# Tuning an antibody Fv against a DUF1816 protein from Pleurocapsales

The starting design was an antibody Fv, with heavy (HC) and light (LC) variable domains, set against a DUF1816 domain-containing protein from Pleurocapsales. The structures and outcomes below all came from prediction, and none was measured.

Target, possibly one domain of the full protein: MMTIDRSSDSSIDGKYWWVEIVTANPQCIYYFGPFQSSQEAQTMGPGYIEDLQAEGAKEIQASIKYCNPKQLTIFEGESC

Starting Fv: VH: EVQLVESGGGLVQPGGSLRLSCAASGYTFTSHRMNWVRQAPGKGLEWMGWIDPSSGRTIYADSVKGRFTFSLDTSKSTAYLQMNSLRAEDTAVYYCARSDELGSLDYWGQGTLVTVSS VL: DIQMTQSPSSLSASVGDRVTITCKASQNIWILLAWYQQKPGKAPKALIYSADNLESGVPYRFSGSGSGTDFTLTISSLQPEDFATYYCQQSLILPYTFGQGTKVEIK

Predicted structure:
Amino acid sequence: MMTIDRSSDSSIDGKYWWVEIVTANPQCIYYFGPFQSSQEAQTMGPGYIEDLQAEGAKEIQASIKYCNPKQLTIFEGESC
Amino acid sequence: EVQLVESGGGLVQPGGSLRLSCAASGYTFTSHRMNWVRQAPGKGLEWMGWIDPSSGRTIYADSVKGRFTFSLDTSKSTAYLQMNSLRAEDTAVYYCARSDELGSLDYWGQGTLVTVSS
Amino acid sequence: DIQMTQSPSSLSASVGDRVTITCKASQNIWILLAWYQQKPGKAPKALIYSADNLESGVPYRFSGSGSGTDFTLTISSLQPEDFATYYCQQSLILPYTFGQGTKVEIK
Repeated sequence: MMTIDRSSDSSIDGKYWWVEIVTANPQCIYYFGPFQSSQEAQTMGPGYIEDLQAEGAKEIQASIKYCNPKQLTIFEGESC
Repeated sequence: EVQLVESGGGLVQPGGSLRLSCAASGYTFTSHRMNWVRQAPGKGLEWMGWIDPSSGRTIYADSVKGRFTFSLDTSKSTAYLQMNSLRAEDTAVYYCARSDELGSLDYWGQGTLVTVSS
Repeated sequence: DIQMTQSPSSLSASVGDRVTITCKASQNIWILLAWYQQKPGKAPKALIYSADNLESGVPYRFSGSGSGTDFTLTISSLQPEDFATYYCQQSLILPYTFGQGTKVEIK
């Protein structure tokens, strides 16, 4: 079920919607955003996933998260 | 209104080649990706990949990568599927289907049968 | 690849019955799940996109629900023209994958 979109609202707690993509080869965590709503993230997310797959990323798991990430790319095994 | 019409199917020997066409009408050809989906007799659906008419970018499923090639003629609003090194397991009805960026296949052609047999 | 598993593989039902078909994804696909209807000798026809949105011209007796990994197609009152095979399809992760199909037959 989709969450009702309230994209016109300001963020109350400094959090926004992001697409979190976890990959292998390379082992990374990517955050794409910010988005004002989960619906916006859902609409934009497949393009980011597709780009990573075209670049050879493997074992992709993608989640929509309401958060405030400190790093937008985290390379597992090294600091990103 | 939106119409997709496949053609070019037929009987071909193993190791042979065949080119299928998908003529599109009723919408702006570059606004949607063109997908190829096949269905072996009595079996389910298998996505083979897509081509994006706005960029020429392609994505192939592993089962056909290296043997099959997608292409376009945008002046004719037509997508093509070139099939090489055909095998018996490629025997199927081949559909073209368009999608938006979210990957739902909203319009399908009628399909064209490809039979690979000695 | 994301596996899509439909249940049941087939069912028999009478006109007027409520029919429910489930589709389970091997990992979270958000709501990027579509449903298709296919009659023998015909191309698939799109029914539902993004889990719960009816395609234009699809009767309101069809509905979809679910998110994440568990999805359902419901036909509230089965009609004679609804006897067909139904497929789900995910579009979050390439390659796009379909369920194995659910055949709905006359009881």

Residues are numbered sequentially along each chain, not by an antibody scheme.

The Fv sat across a target helix and the strand beside it. On the heavy side, HC R33 (CDR-H1) and HC R57 (CDR-H2) formed salt bridges with target E50, the latter also reaching target D51. HC W50 lay against target E50, and HC L102 (CDR-H3) against target P46.

The light side was mostly hydrophobic. LC W30 (CDR-L1) lay between helix and strand, touching target V19, Q42, G45, P46, I49, A62 and I64 and hydrogen bonding to the A62 backbone. LC Q27 bonded to the target I60 backbone, and LC L32 touched target P46. In CDR-L3, LC L92, I93 and L94 met target I49, I60 and Q53, respectively.

Each variant was compared with the reference, meaning the best design up to that point.

## HC R33K and LC S91G

This variant scored below the starting design. HC K33 kept the salt bridge to target E50, and LC position 91 had no stable target contact either way. HC I59 picked up target A54 while HC L102 lost P46. Lysine may fit less well than arginine, or glycine may have loosened CDR-L3.

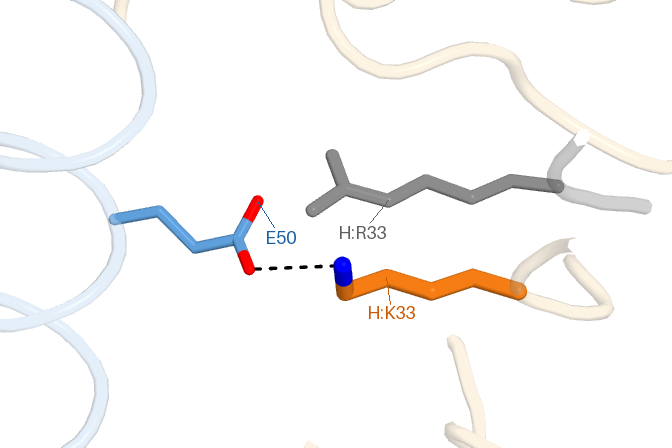
HC R33K beside target E50, with the old side chain in gray, the new one in orange and the target in blue. Throughout, dashed lines are the polar contacts of just the one model drawn; the description keeps to bonds found in a majority of the models.

## HC R33Q and HC L102I

The calculation strongly disfavored this pair. No reliable pose emerged, so there were no new contacts to inspect. Glutamine lacks the charge that HC R33 offered target E50, a plausible cause, although the leucine against target P46 changed too.

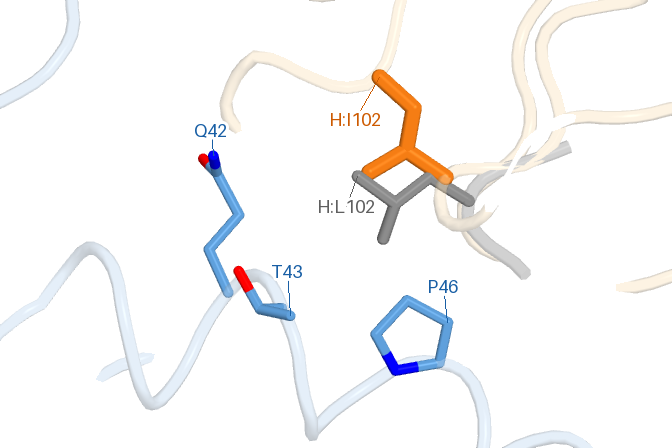
HC L102I laid onto the earlier pose, with target Q42, T43 and P46.

## HC H32Y and LC L32Y

The two tyrosines scored above the reference and were carried forward. LC L32 had touched only target P46, whereas LC Y32 also lay against Q42 and hydrogen bonded to its backbone. A ring suits proline's flat face, and the hydroxyl adds a polar anchor. HC position 32 made no consistent contact before or after, so the LC mutation was the likelier contributor. HC R57 lost its bridge to target D51 in this model.

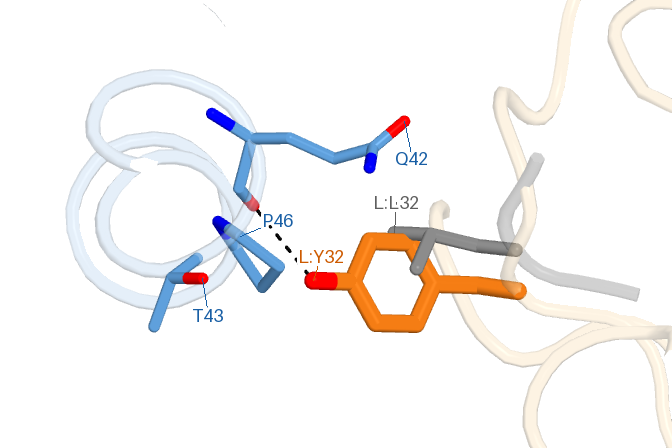
LC L32Y with target Q42, T43 and P46.

## HC R33S and LC I93M

This combination scored far below the reference. The model could not place it with confidence. Serine is too short and uncharged to replace the HC R33 bridge to target E50, though swapping the isoleucine against target I60 may also have mattered.

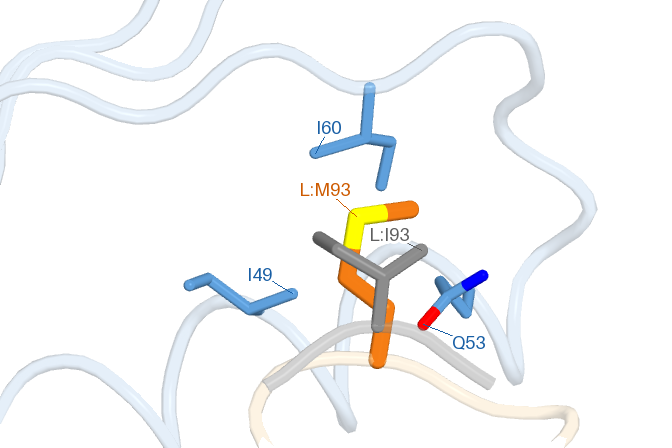
LC I93M superimposed on the earlier pose, with target I49, Q53 and I60.

## HC L102T and LC Y32L

The calculation disfavored this variant. Back as leucine, LC position 32 kept target P46 but gave up both interactions with Q42. HC T102 left target P46 and only grazed T43. LC I31 gained a backbone hydrogen bond to target Q42, but the HC R57 bridge to E50 and the LC Q27 bond to I60 disappeared. The result fitted a useful role for the tyrosine without isolating it.

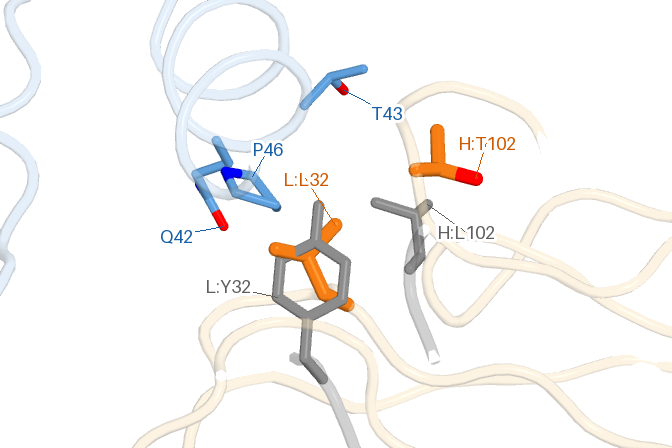
LC Y32L and HC L102T near target Q42, T43 and P46.

## HC L102S

Serine here scored above the reference and was kept. The leucine's contact with target P46 vanished with no direct replacement, while LC I93 gained target I49. That leucine was evidently dispensable. A smaller residue may have let the light chain settle better, but the contacts did not fully explain the gain.

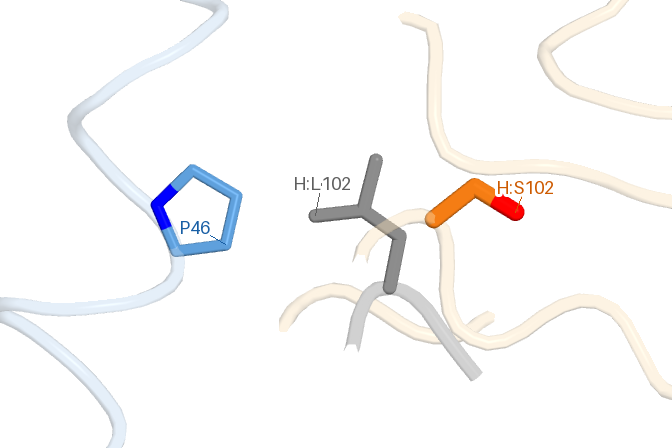
HC L102S with target P46.

## HC R57G and LC W30M

The pair was heavily disfavored by the calculation. The pose shifted, and glycine lost the bridges that HC R57 made to target E50 and D51 in the current reference. LC M30 touched target Q42, G45, P46 and I64, but lacked tryptophan's broad coverage and its bond to the A62 backbone. HC R33 and HC W50 also left target E50. New contacts, including an HC K65 bridge to target E59, apparently did not compensate.

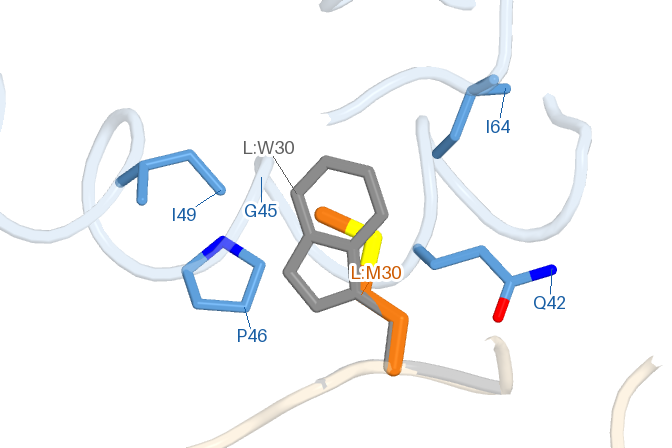
LC W30M with target Q42, G45, P46, I49 and I64, the old binder laid onto the new pose.

## HC R33E and LC L92F

These mutations scored far below the reference. No trustworthy pose was found. Glutamate put a negative charge where HC R33 had paired with target E50, which would be expected to repel. Phenylalanine also added bulk where LC L92 had met target I49.

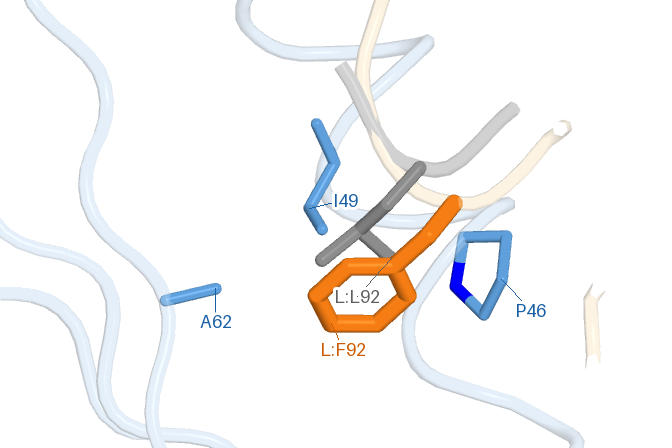
LC L92F with target P46, I49 and A62.

## HC R57K

Lysine scored about level with the reference, which stayed in place. HC K57 retained the salt bridge to target E50 but not the one to D51. A long, positive side chain seemed to be enough here.

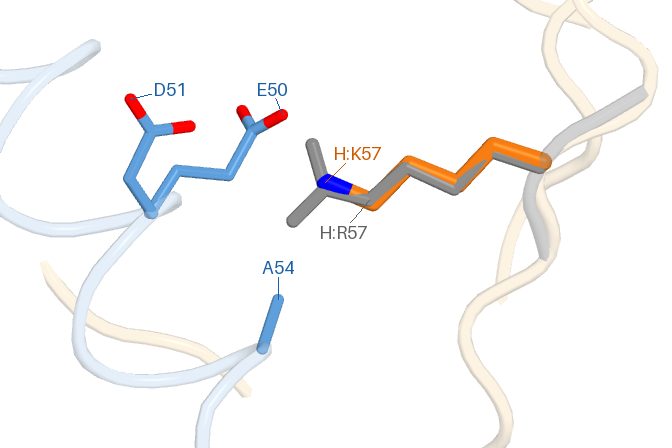
HC R57K with target E50, D51 and A54.

## HC R57S and LC I31R

This variant came in below the reference. HC S57 made no lasting target contact, forfeiting the bridges to E50 and D51. LC I31 had rested against target Q42, which the arginine only brushed. Either loss could have contributed.

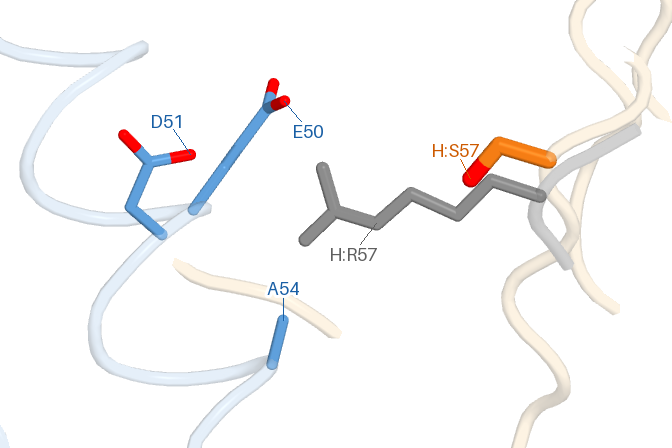
HC R57S with target E50, D51 and A54.

## HC E101S and LC I93Y

The calculation favored this pair, and it became the reference. LC Y93 kept the isoleucine's contacts with target I49 and I60, extended to Q61 and hydrogen bonded to the A62 backbone. Its length and hydroxyl seemed well suited to reaching the strand. LC L92 also gained target P46. HC position 101 had no regular contact in either form, though removing an acid may have helped against this acidic site.

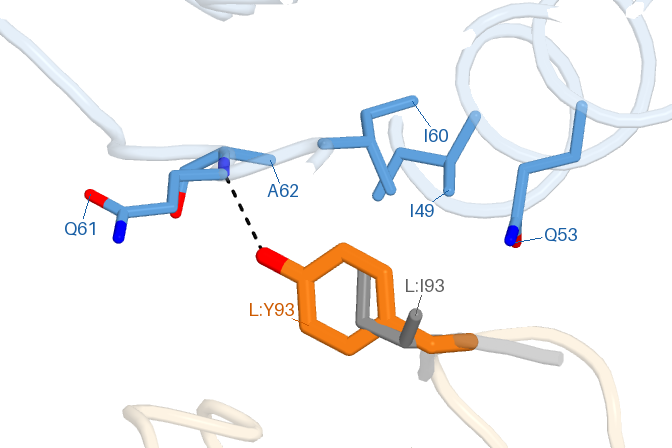
LC I93Y with target I49, Q53, I60, Q61 and A62.

## HC R57K on the updated reference

The score was again essentially unchanged, and arginine stayed. This time HC K57 bridged both target E50 and D51, just as arginine did, supporting the idea that charge mattered more than the exact side chain.

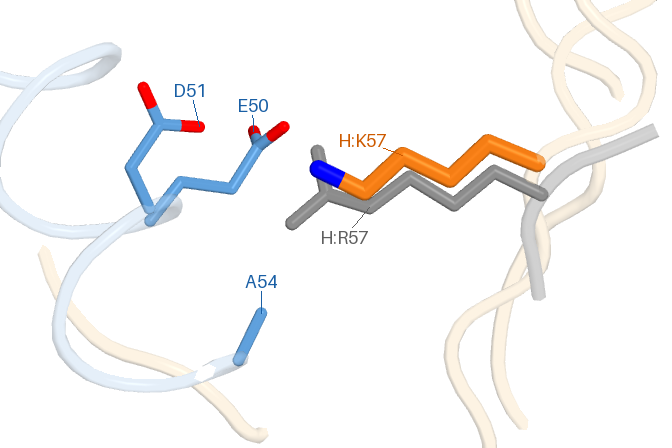
HC R57K beside target E50, D51 and A54.

## HC R33K and LC Y93I

Together these were disfavored by the calculation. HC K33 still bridged target E50, but LC I93 lost target Q61 and the bond to A62, and LC L92 lost P46. HC R57 and HC I59 gained target A54, while HC D52 came close to the like-charged E50. Both the lost tyrosine and that repulsion were plausible costs.

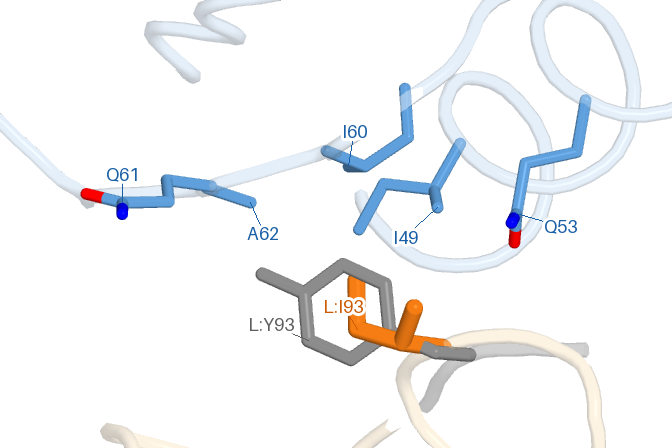
LC Y93I with target I49, Q53, I60, Q61 and A62.

## HC R57K and LC L94M

This variant scored on a par with the reference and was not adopted. HC K57 held both salt bridges. LC M94 kept its packing and backbone hydrogen bond with target Q53 but lost leucine's contact with E50. LC W30 lost target I49 and LC Y93 lost Q61, with no evident penalty.

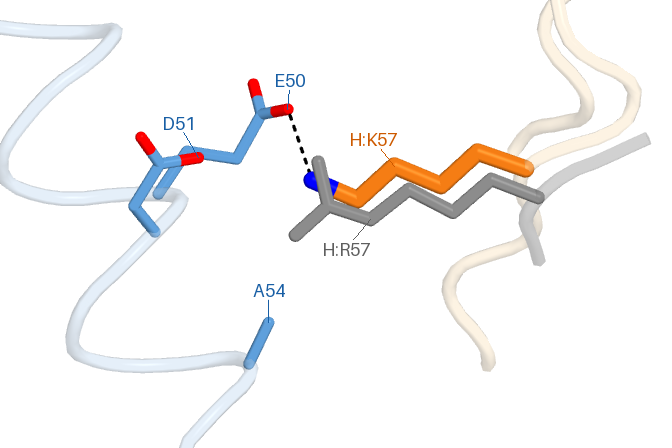
HC R57K near target E50, D51 and A54.

## HC W50Y and LC W30I

Replacing both tryptophans scored far below the reference. The predicted pose was too uncertain to read. Isoleucine can neither span helix and strand as LC W30 did nor offer a side-chain hydrogen bond to target A62. That made it the stronger suspect, although the HC ring against target E50 also shrank.

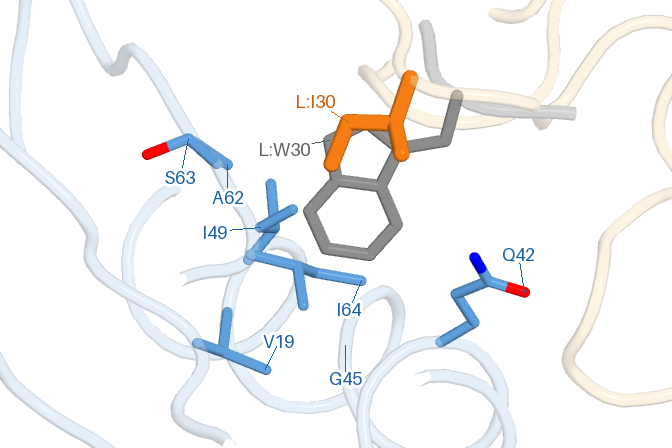
LC W30I with target V19, Q42, G45, I49, A62, S63 and I64.

## HC W50K and HC R57K

The calculation neither favored nor disfavored these lysines, so the reference stood. HC K50 replaced tryptophan's packing on target E50 with a salt bridge, and HC K57 bridged only D51. HC R33 lost its bridge to target E50, while HC I59 gained contact there. The acids apparently accepted a different arrangement of positive partners, and HC W50 was not essential.

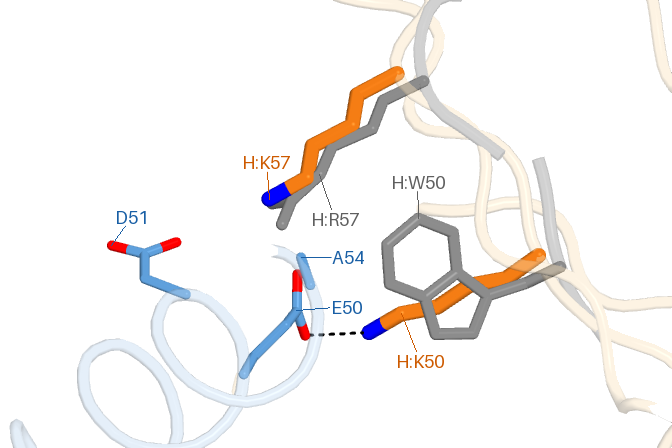
HC W50K and HC R57K with target E50, D51 and A54.

## LC L92Y and LC L94I

This pair landed far below the reference. LC Y92 kept target P46 and I49, added G45 and bonded to the Q42 backbone. LC I94 still touched target E50 and Q53 but lost the backbone hydrogen bond to Q53. The HC R57 bridge to target E50 gave way to a backbone bond, LC Q27 lost I60, and LC W30 lost G45. Extra bulk or the branched isoleucine may have displaced the neighboring anchors.

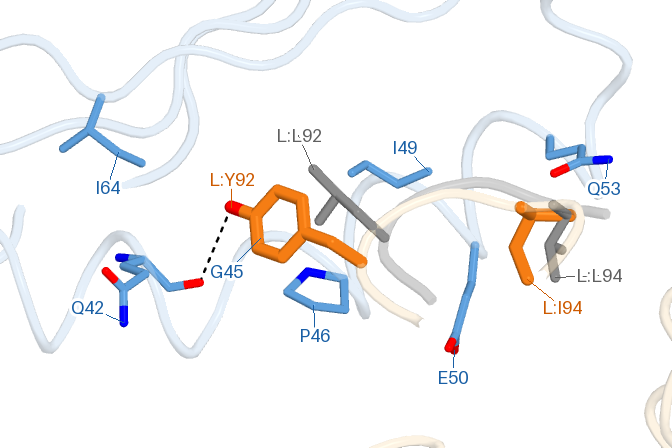
LC L92Y and LC L94I with target Q42, G45, P46, I49, E50, Q53 and I64.

## LC L94M

Methionine alone scored much the same as the reference, and leucine was retained. It preserved the contacts with target E50 and Q53, including the backbone hydrogen bond, which may be why it was tolerated. LC W30 again lost target I49, and LC Y93 lost Q61.

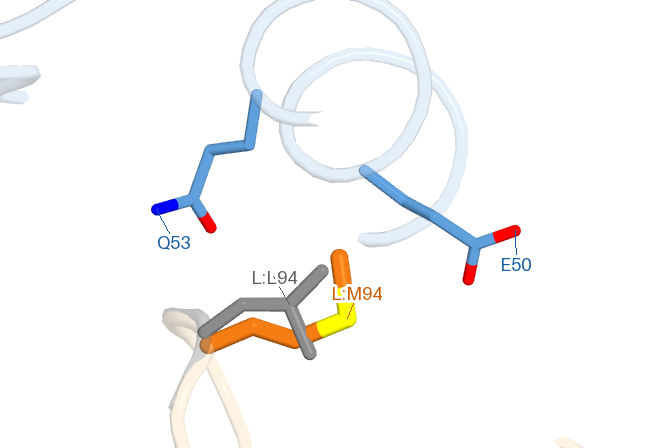
LC L94M with target E50 and Q53.

## The final design

The best design carried HC H32Y, E101S and L102S with LC L32Y and I93Y. It scored far above the start, and its interface was predicted with confidence.

Final Fv: VH: EVQLVESGGGLVQPGGSLRLSCAASGYTFTSYRMNWVRQAPGKGLEWMGWIDPSSGRTIYADSVKGRFTFSLDTSKSTAYLQMNSLRAEDTAVYYCARSDSSGSLDYWGQGTLVTVSS VL: DIQMTQSPSSLSASVGDRVTITCKASQNIWIYLAWYQQKPGKAPKALIYSADNLESGVPYRFSGSGSGTDFTLTISSLQPEDFATYYCQQSLYLPYTFGQGTKVEIK

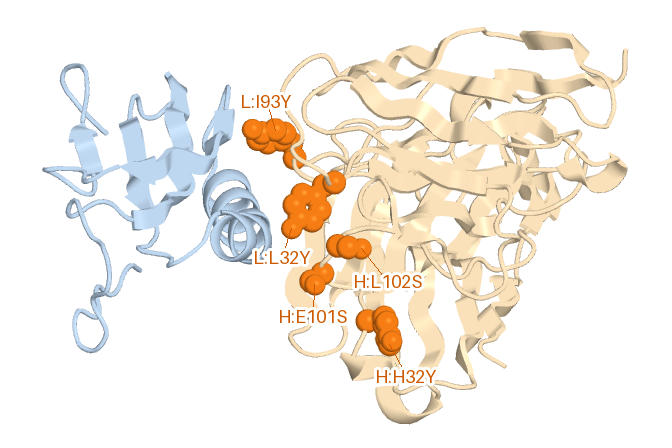
The whole final complex, with the target in pale blue, the binder in pale orange and side chains that differ from the start as orange spheres.

## What this target wants from a binder

The predictions favored positive charge facing target E50 and D51. At HC position 57, arginine and lysine were interchangeable. At HC position 33, arginine was the safest choice: lysine variants scored lower, and neutral or acidic replacements left no reliable pose, although each came with a second mutation.

On the light chain, they favored aromatics that both pack and hydrogen bond to the target backbone: LC W30 between helix and strand, LC Y32 over target Q42 and P46, and LC Y93 reaching from target I49 to A62. Leucine suited LC position 92, and leucine or methionine suited LC position 94, keeping the backbone bond to target Q53. In CDR-H3, serine was preferred to leucine at HC position 102, despite making no stable contact.

Going by these mostly paired mutations, the things to avoid were stripping positive charge from around target E50, shrinking LC W30 and putting an aromatic at LC position 92.